The target was a pentapeptide repeat-containing protein from Roseobacteraceae.

Target sequence: MVTPHGAVSQEQGDPDQLRMLGQCKGCLFEEIDLSERRMTGIDVRETTFRNVDFTNAGLGISIFDNAVLENVSFNGADLSGASFSDAQLTNVTFEGADLRAAVFEGVRLVGTDLQAGILCNTQMPDDMMDNSDCN

Starting binder sequence: EEEEEEEEEEILEELEKTEEYEEFEEFQEEFMEFFLKIFLEVADKFGGFVSPKDVHAILKSLRKFPVELRKNPKILFELFEIFKKK

The two are predicted to dock like this:
Amino acid sequence: MVTPHGAVSQEQGDPDQLRMLGQCKGCLFEEIDLSERRMTGIDVRETTFRNVDFTNAGLGISIFDNAVLENVSFNGADLSGASFSDAQLTNVTFEGADLRAAVFEGVRLVGTDLQAGILCNTQMPDDMMDNSDCN
Amino acid sequence: EEEEEEEEEEILEELEKTEEYEEFEEFQEEFMEFFLKIFLEVADKFGGFVSPKDVHAILKSLRKFPVELRKNPKILFELFEIFKKK
């Protein structure tokens, strides 16, 4: 039985509004190219990103807490100081990403390798600190 | 207030249709990157003074300010207009 549209509470996200207002809580972004976008300090808590390209994006100090990310590229992105607390990352890439001072407390990782990024003062999913790339 | 938030959204929607919006976006990002530098300096400085766990507790609190400032675009736009005159 298909529920009426009124029973679907998740709102489709507007990438222009995210850029303009710096927030989209509990939104959904699918099949979108946000590469090279400068969005430092955005609040996207509880948002779902599916098949989204953040390659080389500027996302420092952004909040992805409790977000769901599937098939997302952060290759080369600036995620310094960003928080992914309790997020779920499935097939997410971080090749060359800046993860200095980033937080991955409680993150669930599937097919995702954080060691591909630059780790310094980075809080790992097991609450251990990783300083392997500080120099 | 809710009424102020709706006014801010209307102002930004109208501004988005102008050339000035790209200049505002540049200013906003530069301002946010300034806070990012401060944030990272705190991480580096306190990493040598307090435990790593305490550093992240401090950073968690410090992150809230720039994020909330970005979510209130009227303040940043007023600053932008001041700096634009230079």
């Amino acid at each position: 039985m298909v529920t009426p549209h009124g029973a679907v509470s998740q709102e489709q996200g507007d990438p222009d509004q995210l850029r303009m207002l710096g927030q989209c809580k509990g939104c959904l972004f699918e099949e979108i190219d946000l590469s090279e976008r400068r969005m430092t300090g955005i609040d996207v808590r509880e948002t779902t990103f599916r098949n989204v390209d953040f390659t080389n994006a500027g996302l420092g100090i952004s909040i992805f807490d409790n977000a769901v990310l599937e098939n997302v590229s952060f290759n080369g992105a600036d995620l310094s100081g960003a928080s992914f607390s309790d997020a779920q990352l499935t097939n997410v890439t971080f090749e060359g990403a800046d993860l200095r001072a980033a937080v991955f407390e409680g993150v669930r990782l599937v097919g995702t390798d954080l060691q591909a990024g630059i780790l310094c003062n980075t809080q790992m999913p097991d609450d251990m600190m990783d300083n392997s790339d500080c120099n | 207030e809710e009424e102020e938030e709706e006014e801010e959204e209307e102002i930004l929607e109208e501004l988005e249709k102008t050339e000035e919006y790209e200049e505002f976006e540049e200013f906003q990002e530069e301002f946010m990157e300034f806070f990012l530098k401060i944030f990272l300096e705190v991480a580096d400085k306190f990493g040598g003074f307090v435990s790593p766990k305490d550093v992240h507790a401090i950073l968690k609190s410090l992150r809230k300010f720039p994020v909330e400032l970005r979510k209130n675009p009227k303040i940043l736009f007023e600053l932008f207009e001041i700096f634009k005159k230079k």

Every structure and effect reported here came from prediction, and none was measured.

The first design was the binder mutant Ala43Thr/Val67Tyr; predicted target binding diminished. Val67, in the binder's second helix, had rested on target Gly41, Asp43 and Ile63, whereas tyrosine reached Gln23 instead. In the first helix, threonine lost Ala43's faint contact with target Ala101 and Asn121. Either loss could have mattered, and the starting design remained the running best.

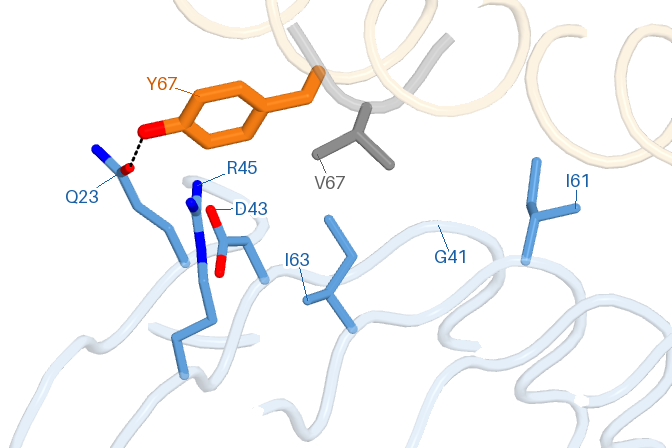
Val67Tyr near target Gln23, Gly41, Asp43 and Ile63, with the old side chain gray, the new one orange and target residues blue. Throughout, dashed lines are the polar contacts of just the one model drawn; the description keeps to bonds found in a majority of the models.

In the Glu13Ser/Ala43Thr/Arg70Ser variant, predicted recognition of the target was far poorer than in the running best. The binder could not be placed reliably. Arg70 had hydrogen-bonded to the backbone of target Arg19 and Thr40 and lain against Gly22. Serine's short reach was a plausible cause, since Glu13 had no lasting contact and Ala43 only a marginal one.

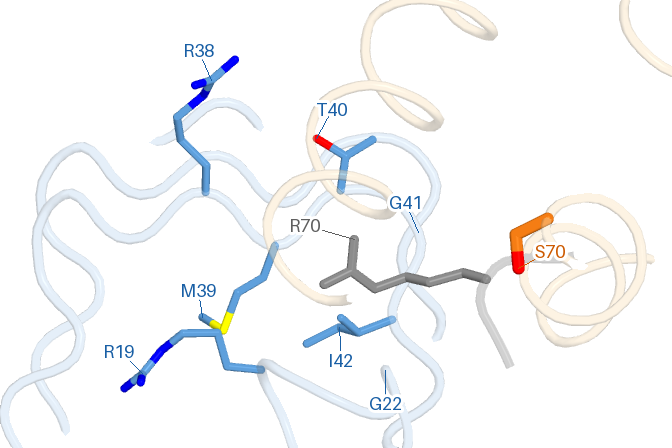
Arg70Ser laid onto the earlier pose, near target Arg19, Gly22 and Thr40.

Were His56Ser/Lys71Leu made, recognition of the target would be expected to deteriorate sharply. Again no dependable pose emerged. His56 had covered target Ala101, Val103, Gln123 and Met129 and hydrogen-bonded to the Asn121 backbone, while Lys71 had formed a salt bridge with target Asp43. Removing a ring and a charge together probably weakened two separate sites.

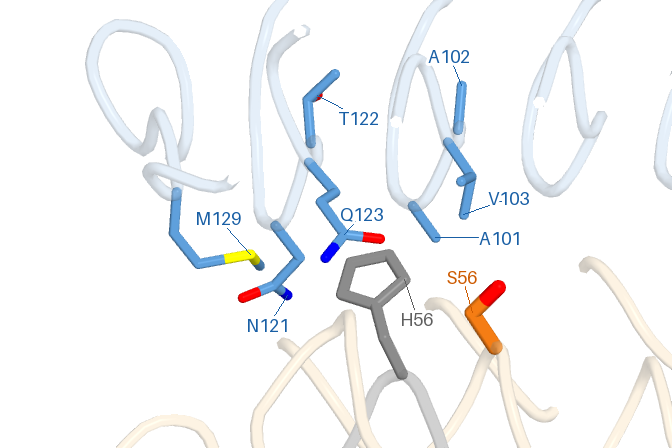
His56Ser laid onto the earlier pose, near target Val103, Asn121, Gln123 and Met129.

Next came mutant Glu9Ser/Leu40Val/Lys71Met; predicted target binding fell steeply. The binder's position was uncertain, so only the old contacts offered clues. Glu9 had none that persisted, but Leu40 had touched target Ser80, which the shorter valine might not reach. Methionine kept roughly the length of Lys71 without the charge that paired with target Asp43.

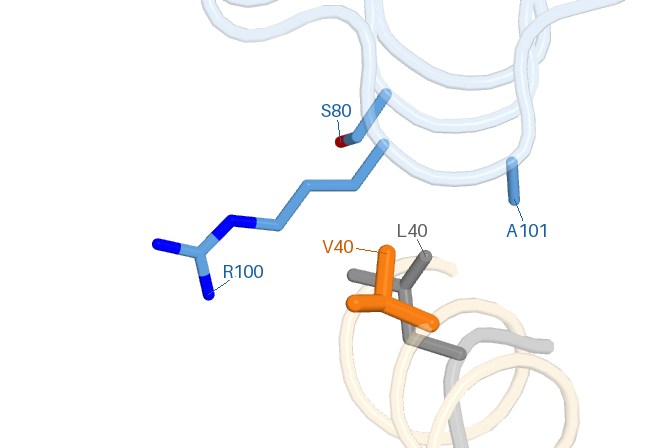
Leu40Val near target Ser80, Arg100 and Ala101.

In the Glu25Leu/His56Phe variant, predicted recognition of the target was improved over the running best. Glu25 had only grazed target Arg19, but leucine settled against Arg19 and Met20. Phe56 gave up histidine's hydrogen bond and lay on target Thr122, Gln123 and Met129. Both mutations put nonpolar surface against a methionine, a likely source of the gain. The salt bridges also shifted: binder Glu22 and Glu29 paired with target Arg19, and Glu29 replaced Glu26 at target Arg38. This design became the running best.

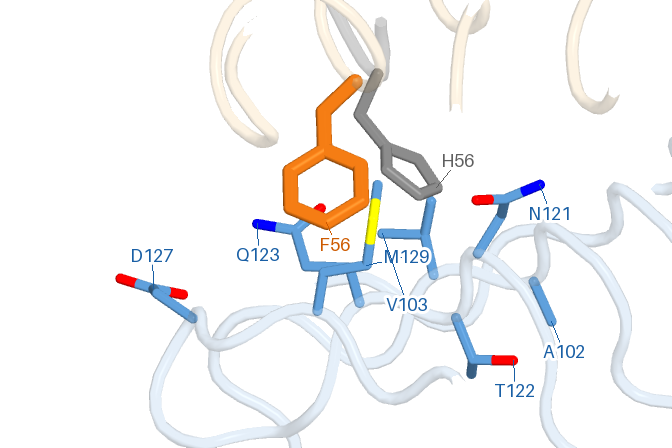
His56Phe near target Thr122, Gln123 and Met129.

With Phe56Leu/Arg70His/Lys71Arg, recognition of the target was predicted to deteriorate greatly. No trustworthy arrangement of the complex was found. Arginine preserved the charge at 71, but leucine removed the ring at 56, and histidine probably could not span the distance over which Arg70 had bonded to the target backbone. The effects could not be separated.

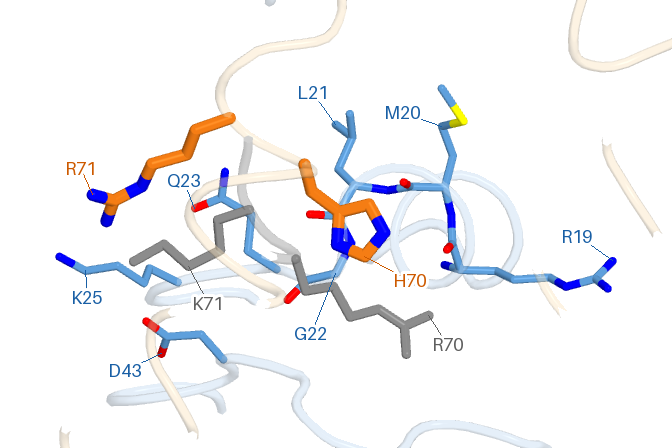
Arg70His/Lys71Arg laid onto the earlier pose, near target Arg19, Gly22, Gln23 and Asp43.

The following design was mutant Phe39His/Lys64Glu; predicted target binding was greatly diminished. Phe39, in the first helix, had covered target Ile61 and Gly81, and histidine retained only Ile61. Neither residue at 64 made a stable contact, while binder Val67 slipped off target Gly41 and Ile63. A polar ring may have suited the nonpolar patch poorly.

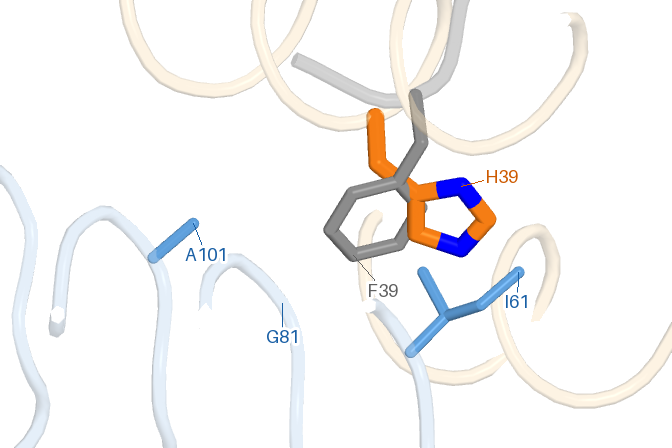
Phe39His near target Ile61, Gly81 and Ala101.

In the Gln28Lys/Lys64Glu variant, predicted recognition of the target was about equal to that of the running best. Lys28 preserved glutamine's hydrogen bond to the backbone of target Met20, and this time Glu64 formed a salt bridge with target Arg45. Lost packing by binder Phe56 and Val67 may have offset that gain. The design was not kept, but it cast suspicion on Phe39His for the preceding drop.

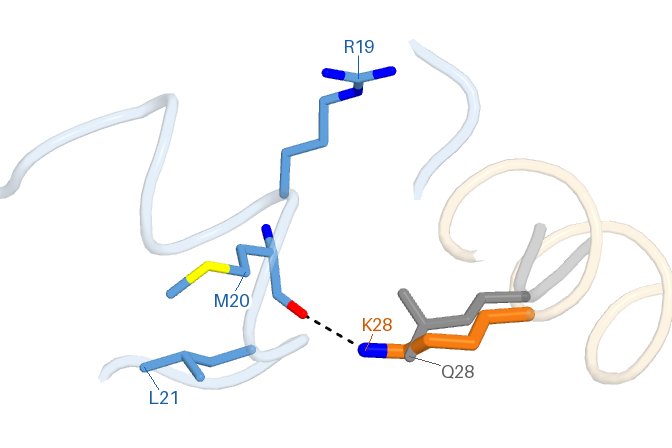
Gln28Lys near target Arg19, Met20 and Leu21.

Were Glu33Asn/Val67Tyr introduced, recognition of the target would be expected to deteriorate. Asn33 traded a salt bridge with target Arg38 for a hydrogen bond to Thr40, and binder Glu29 lost both its salt bridges. Tyr67 now lay on target Asp43, Arg45 and Ile63. Tyrosine had thus appeared in two weaker designs with different contacts, hinting that valine fitted better.

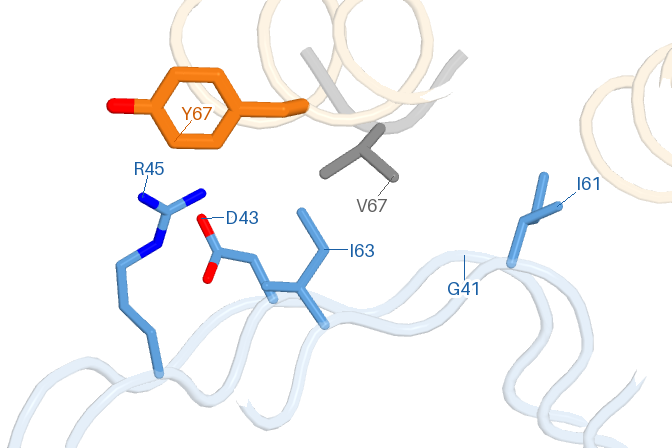
Val67Tyr near target Asp43, Arg45 and Ile63.

Mutant Gly47Ser/Pro66Phe followed; predicted target binding dropped heavily. Serine lost Gly47's slight contact with target Asn121. Phe66 touched target Ile61 as proline had, but binder Phe39 lost its hold on that residue. The new ring may have crowded the site, or the binder's shape may have depended on its glycine or proline.

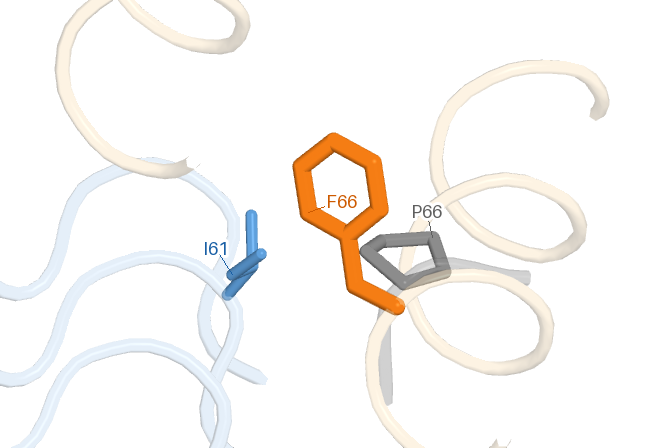
Pro66Phe beside target Ile61.

In the Phe56Leu/Arg63Tyr variant, predicted recognition of the target was much poorer than in the running best. Leu56 kept target Gln123 and Met129 but missed Thr122. Arg63, in the second helix, had lain on target Ile61 and Ser83 and hydrogen-bonded to the Gly81 backbone. Tyrosine touched only Ile61 and Ile63, suggesting that nonpolar contact could not replace arginine's backbone bond, although Leu56 may have shared the cost.

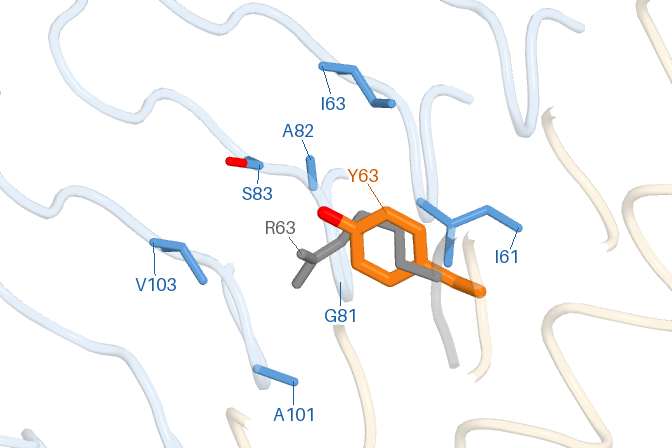
Arg63Tyr near target Ile61, Ile63, Gly81 and Ser83.

With Leu36Thr/Lys71Ser, recognition of the target was expected to deteriorate. Leu36 had spanned target Thr40, Gly60 and Ser80, whereas the smaller threonine reached only Ile61. Ser71 merely brushed the target and lost the salt bridge to its Asp43. Both side chains appeared too short for their predecessors' roles.

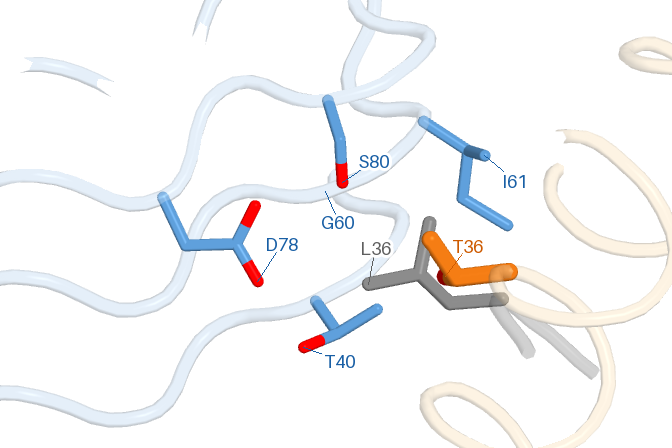
Leu36Thr near target Thr40, Gly60, Ile61 and Ser80.

The next design was mutant Phe39Glu/Leu59Thr; predicted target binding was severely diminished. Glu39 stayed on target Ile61 but lost Gly81, as histidine had, and Thr59 gave up a faint contact with target Ala101. Placing a carboxylate against isoleucine was probably costly, consistent with a need for a nonpolar residue at 39.

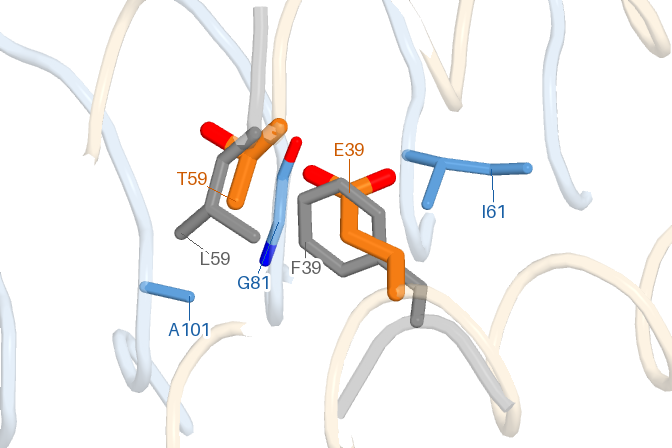
Phe39Glu/Leu59Thr near target Ile61, Gly81 and Ala101.

In the Glu29Gln/Gly48Lys/Asp54Glu variant, predicted recognition of the target was improved over the running best. Gln29 surrendered salt bridges with target Arg19 and Arg38, but stayed against Arg38 and hydrogen-bonded to both the backbone and side chain of Thr40. An amide, which can donate and accept hydrogen bonds, suited that loop. Binder Phe35 and Leu36 also gained target Ile61. Positions 48 and 54 had no lasting contact before or after, though they could have helped through the fold. All three mutations were carried forward.

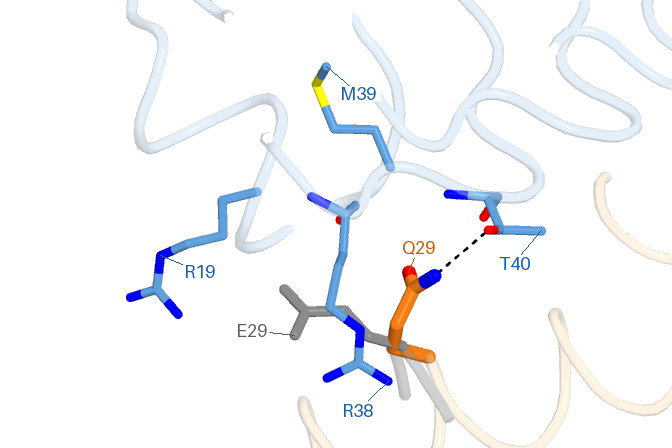
Glu29Gln near target Arg19, Arg38, Met39 and Thr40.

Were Leu12Ala/Lys64Glu added, recognition of the target would be expected to improve. Position 12 stayed clear of the target, while Glu64 formed a salt bridge with target Arg45 that lysine could not make. Binder Gln29 gained target Met39, and binder Arg63 regained Ile61. The charge pairing was the likeliest benefit, though the earlier Glu64 designs suggested that it depended on context. This design became the running best.

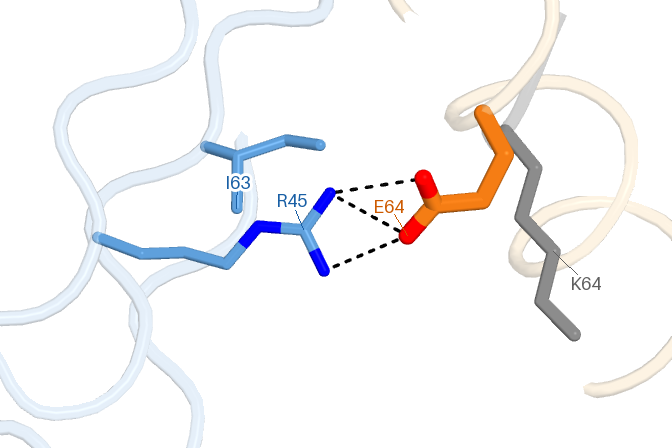
Lys64Glu near target Arg45 and Ile63.

Then came mutant Tyr21Ala/Gln29Glu; predicted target binding diminished. Alanine abandoned Tyr21's contact with target Met20. Glu29 still hydrogen-bonded to target Thr40, but lost Met39 and did not recover its former salt bridges. The decline could have reflected the missing ring, the restored charge or both.

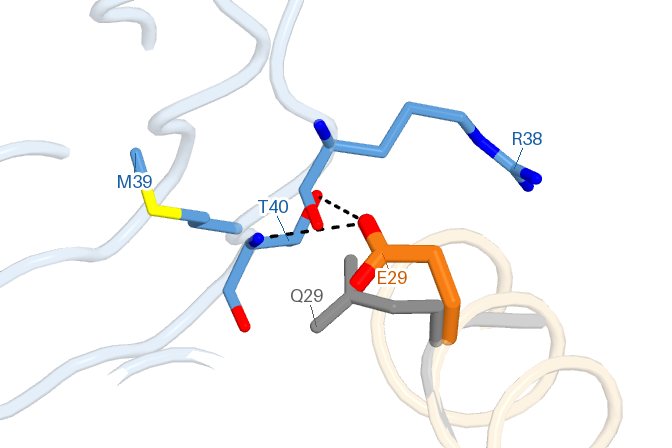
Gln29Glu near target Arg38, Met39 and Thr40.

In the Gln29Phe/Leu36His/Leu40Ala variant, predicted recognition of the target was far poorer than in the running best. Phe29 touched only target Arg38 and could not hydrogen-bond to Thr40. Ala40 no longer reached target Ser80, and the Glu33 salt bridge to target Arg38 disappeared. His36 kept most of leucine's contacts and hydrogen-bonded to target Ser80, which apparently did not compensate.

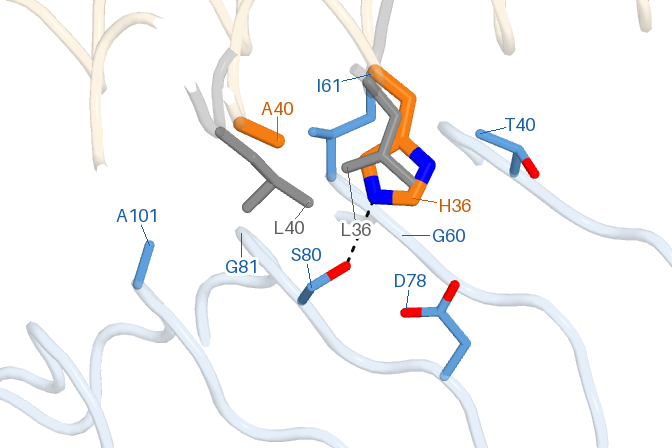
Leu36His/Leu40Ala near target Thr40, Gly60, Ile61 and Ser80.

With Leu36Phe/Glu64Lys, recognition of the target was predicted to deteriorate markedly. Lys64 lost the salt bridge to target Arg45. Phe36 kept all of leucine's partners and added target Asp78, but binder Phe35 came off target Ile61. Because lysine at 64 had been tolerated earlier, the size of the drop suggested that the bulkier residue at 36 also contributed.

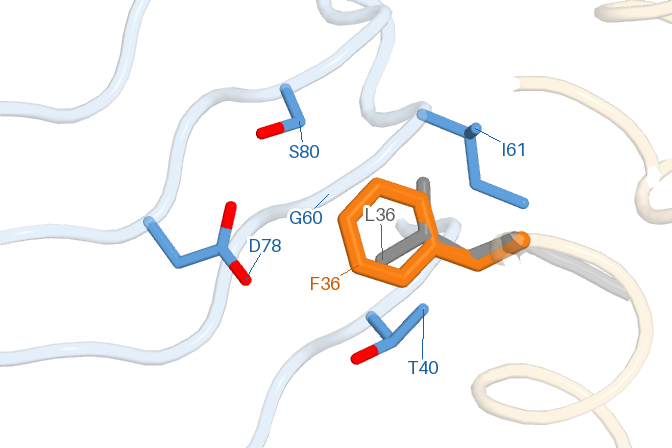
Leu36Phe near target Thr40, Gly60, Ile61, Asp78 and Ser80.

The best design overall carried Leu12Ala/Glu25Leu/Glu29Gln/Gly48Lys/Asp54Glu/His56Phe/Lys64Glu. It was predicted to bind far better than the starting design, with a confidently modelled interface.

Final binder sequence: EEEEEEEEEEIAEELEKTEEYEEFLEFQQEFMEFFLKIFLEVADKFGKFVSPKEVFAILKSLREFPVELRKNPKILFELFEIFKKK

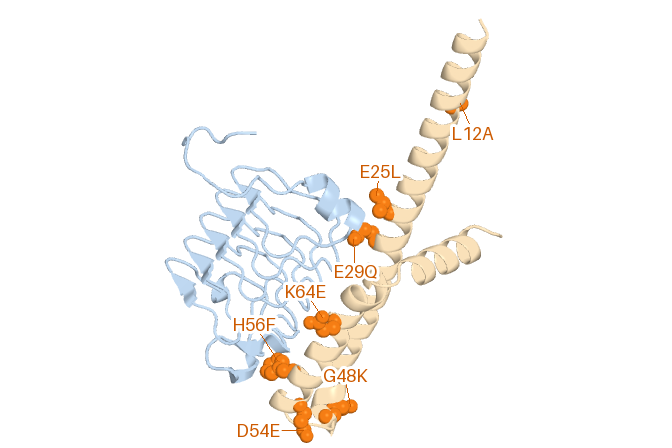
The final complex, with the target pale blue, the binder pale orange and side chains that differ from the start as orange spheres.

Because mutations always came in groups, each positional preference remained an inference. Along the first helix, the predictions favored nonpolar side chains: Tyr21 and Leu25 on target Met20, Phe35, Leu36 and Phe39 around target Ile61, and Leu40 on target Ser80. Beside them, they favored an amide at 29 for target Thr40, and acids at 22 and 33 for target Arg19 and Arg38.

Along the second helix, they favored phenylalanine at 56 over target Thr122, Gln123 and Met129, a compact valine at 67, and glutamate at 64 facing target Arg45. Arg63 and Arg70 supplied long hydrogen-bond donors to the target's loop backbone, with Arg70 ending on Gly22 and Gly41. Lys71 made no steady contact in the final model, yet every design that replaced it fared worse.

The predictions disfavored designs with polar residues at 39, shorter ones at 40, 56 or 70, rings at 29, 63, 66 or 67, or threonine, histidine or phenylalanine in place of Leu36.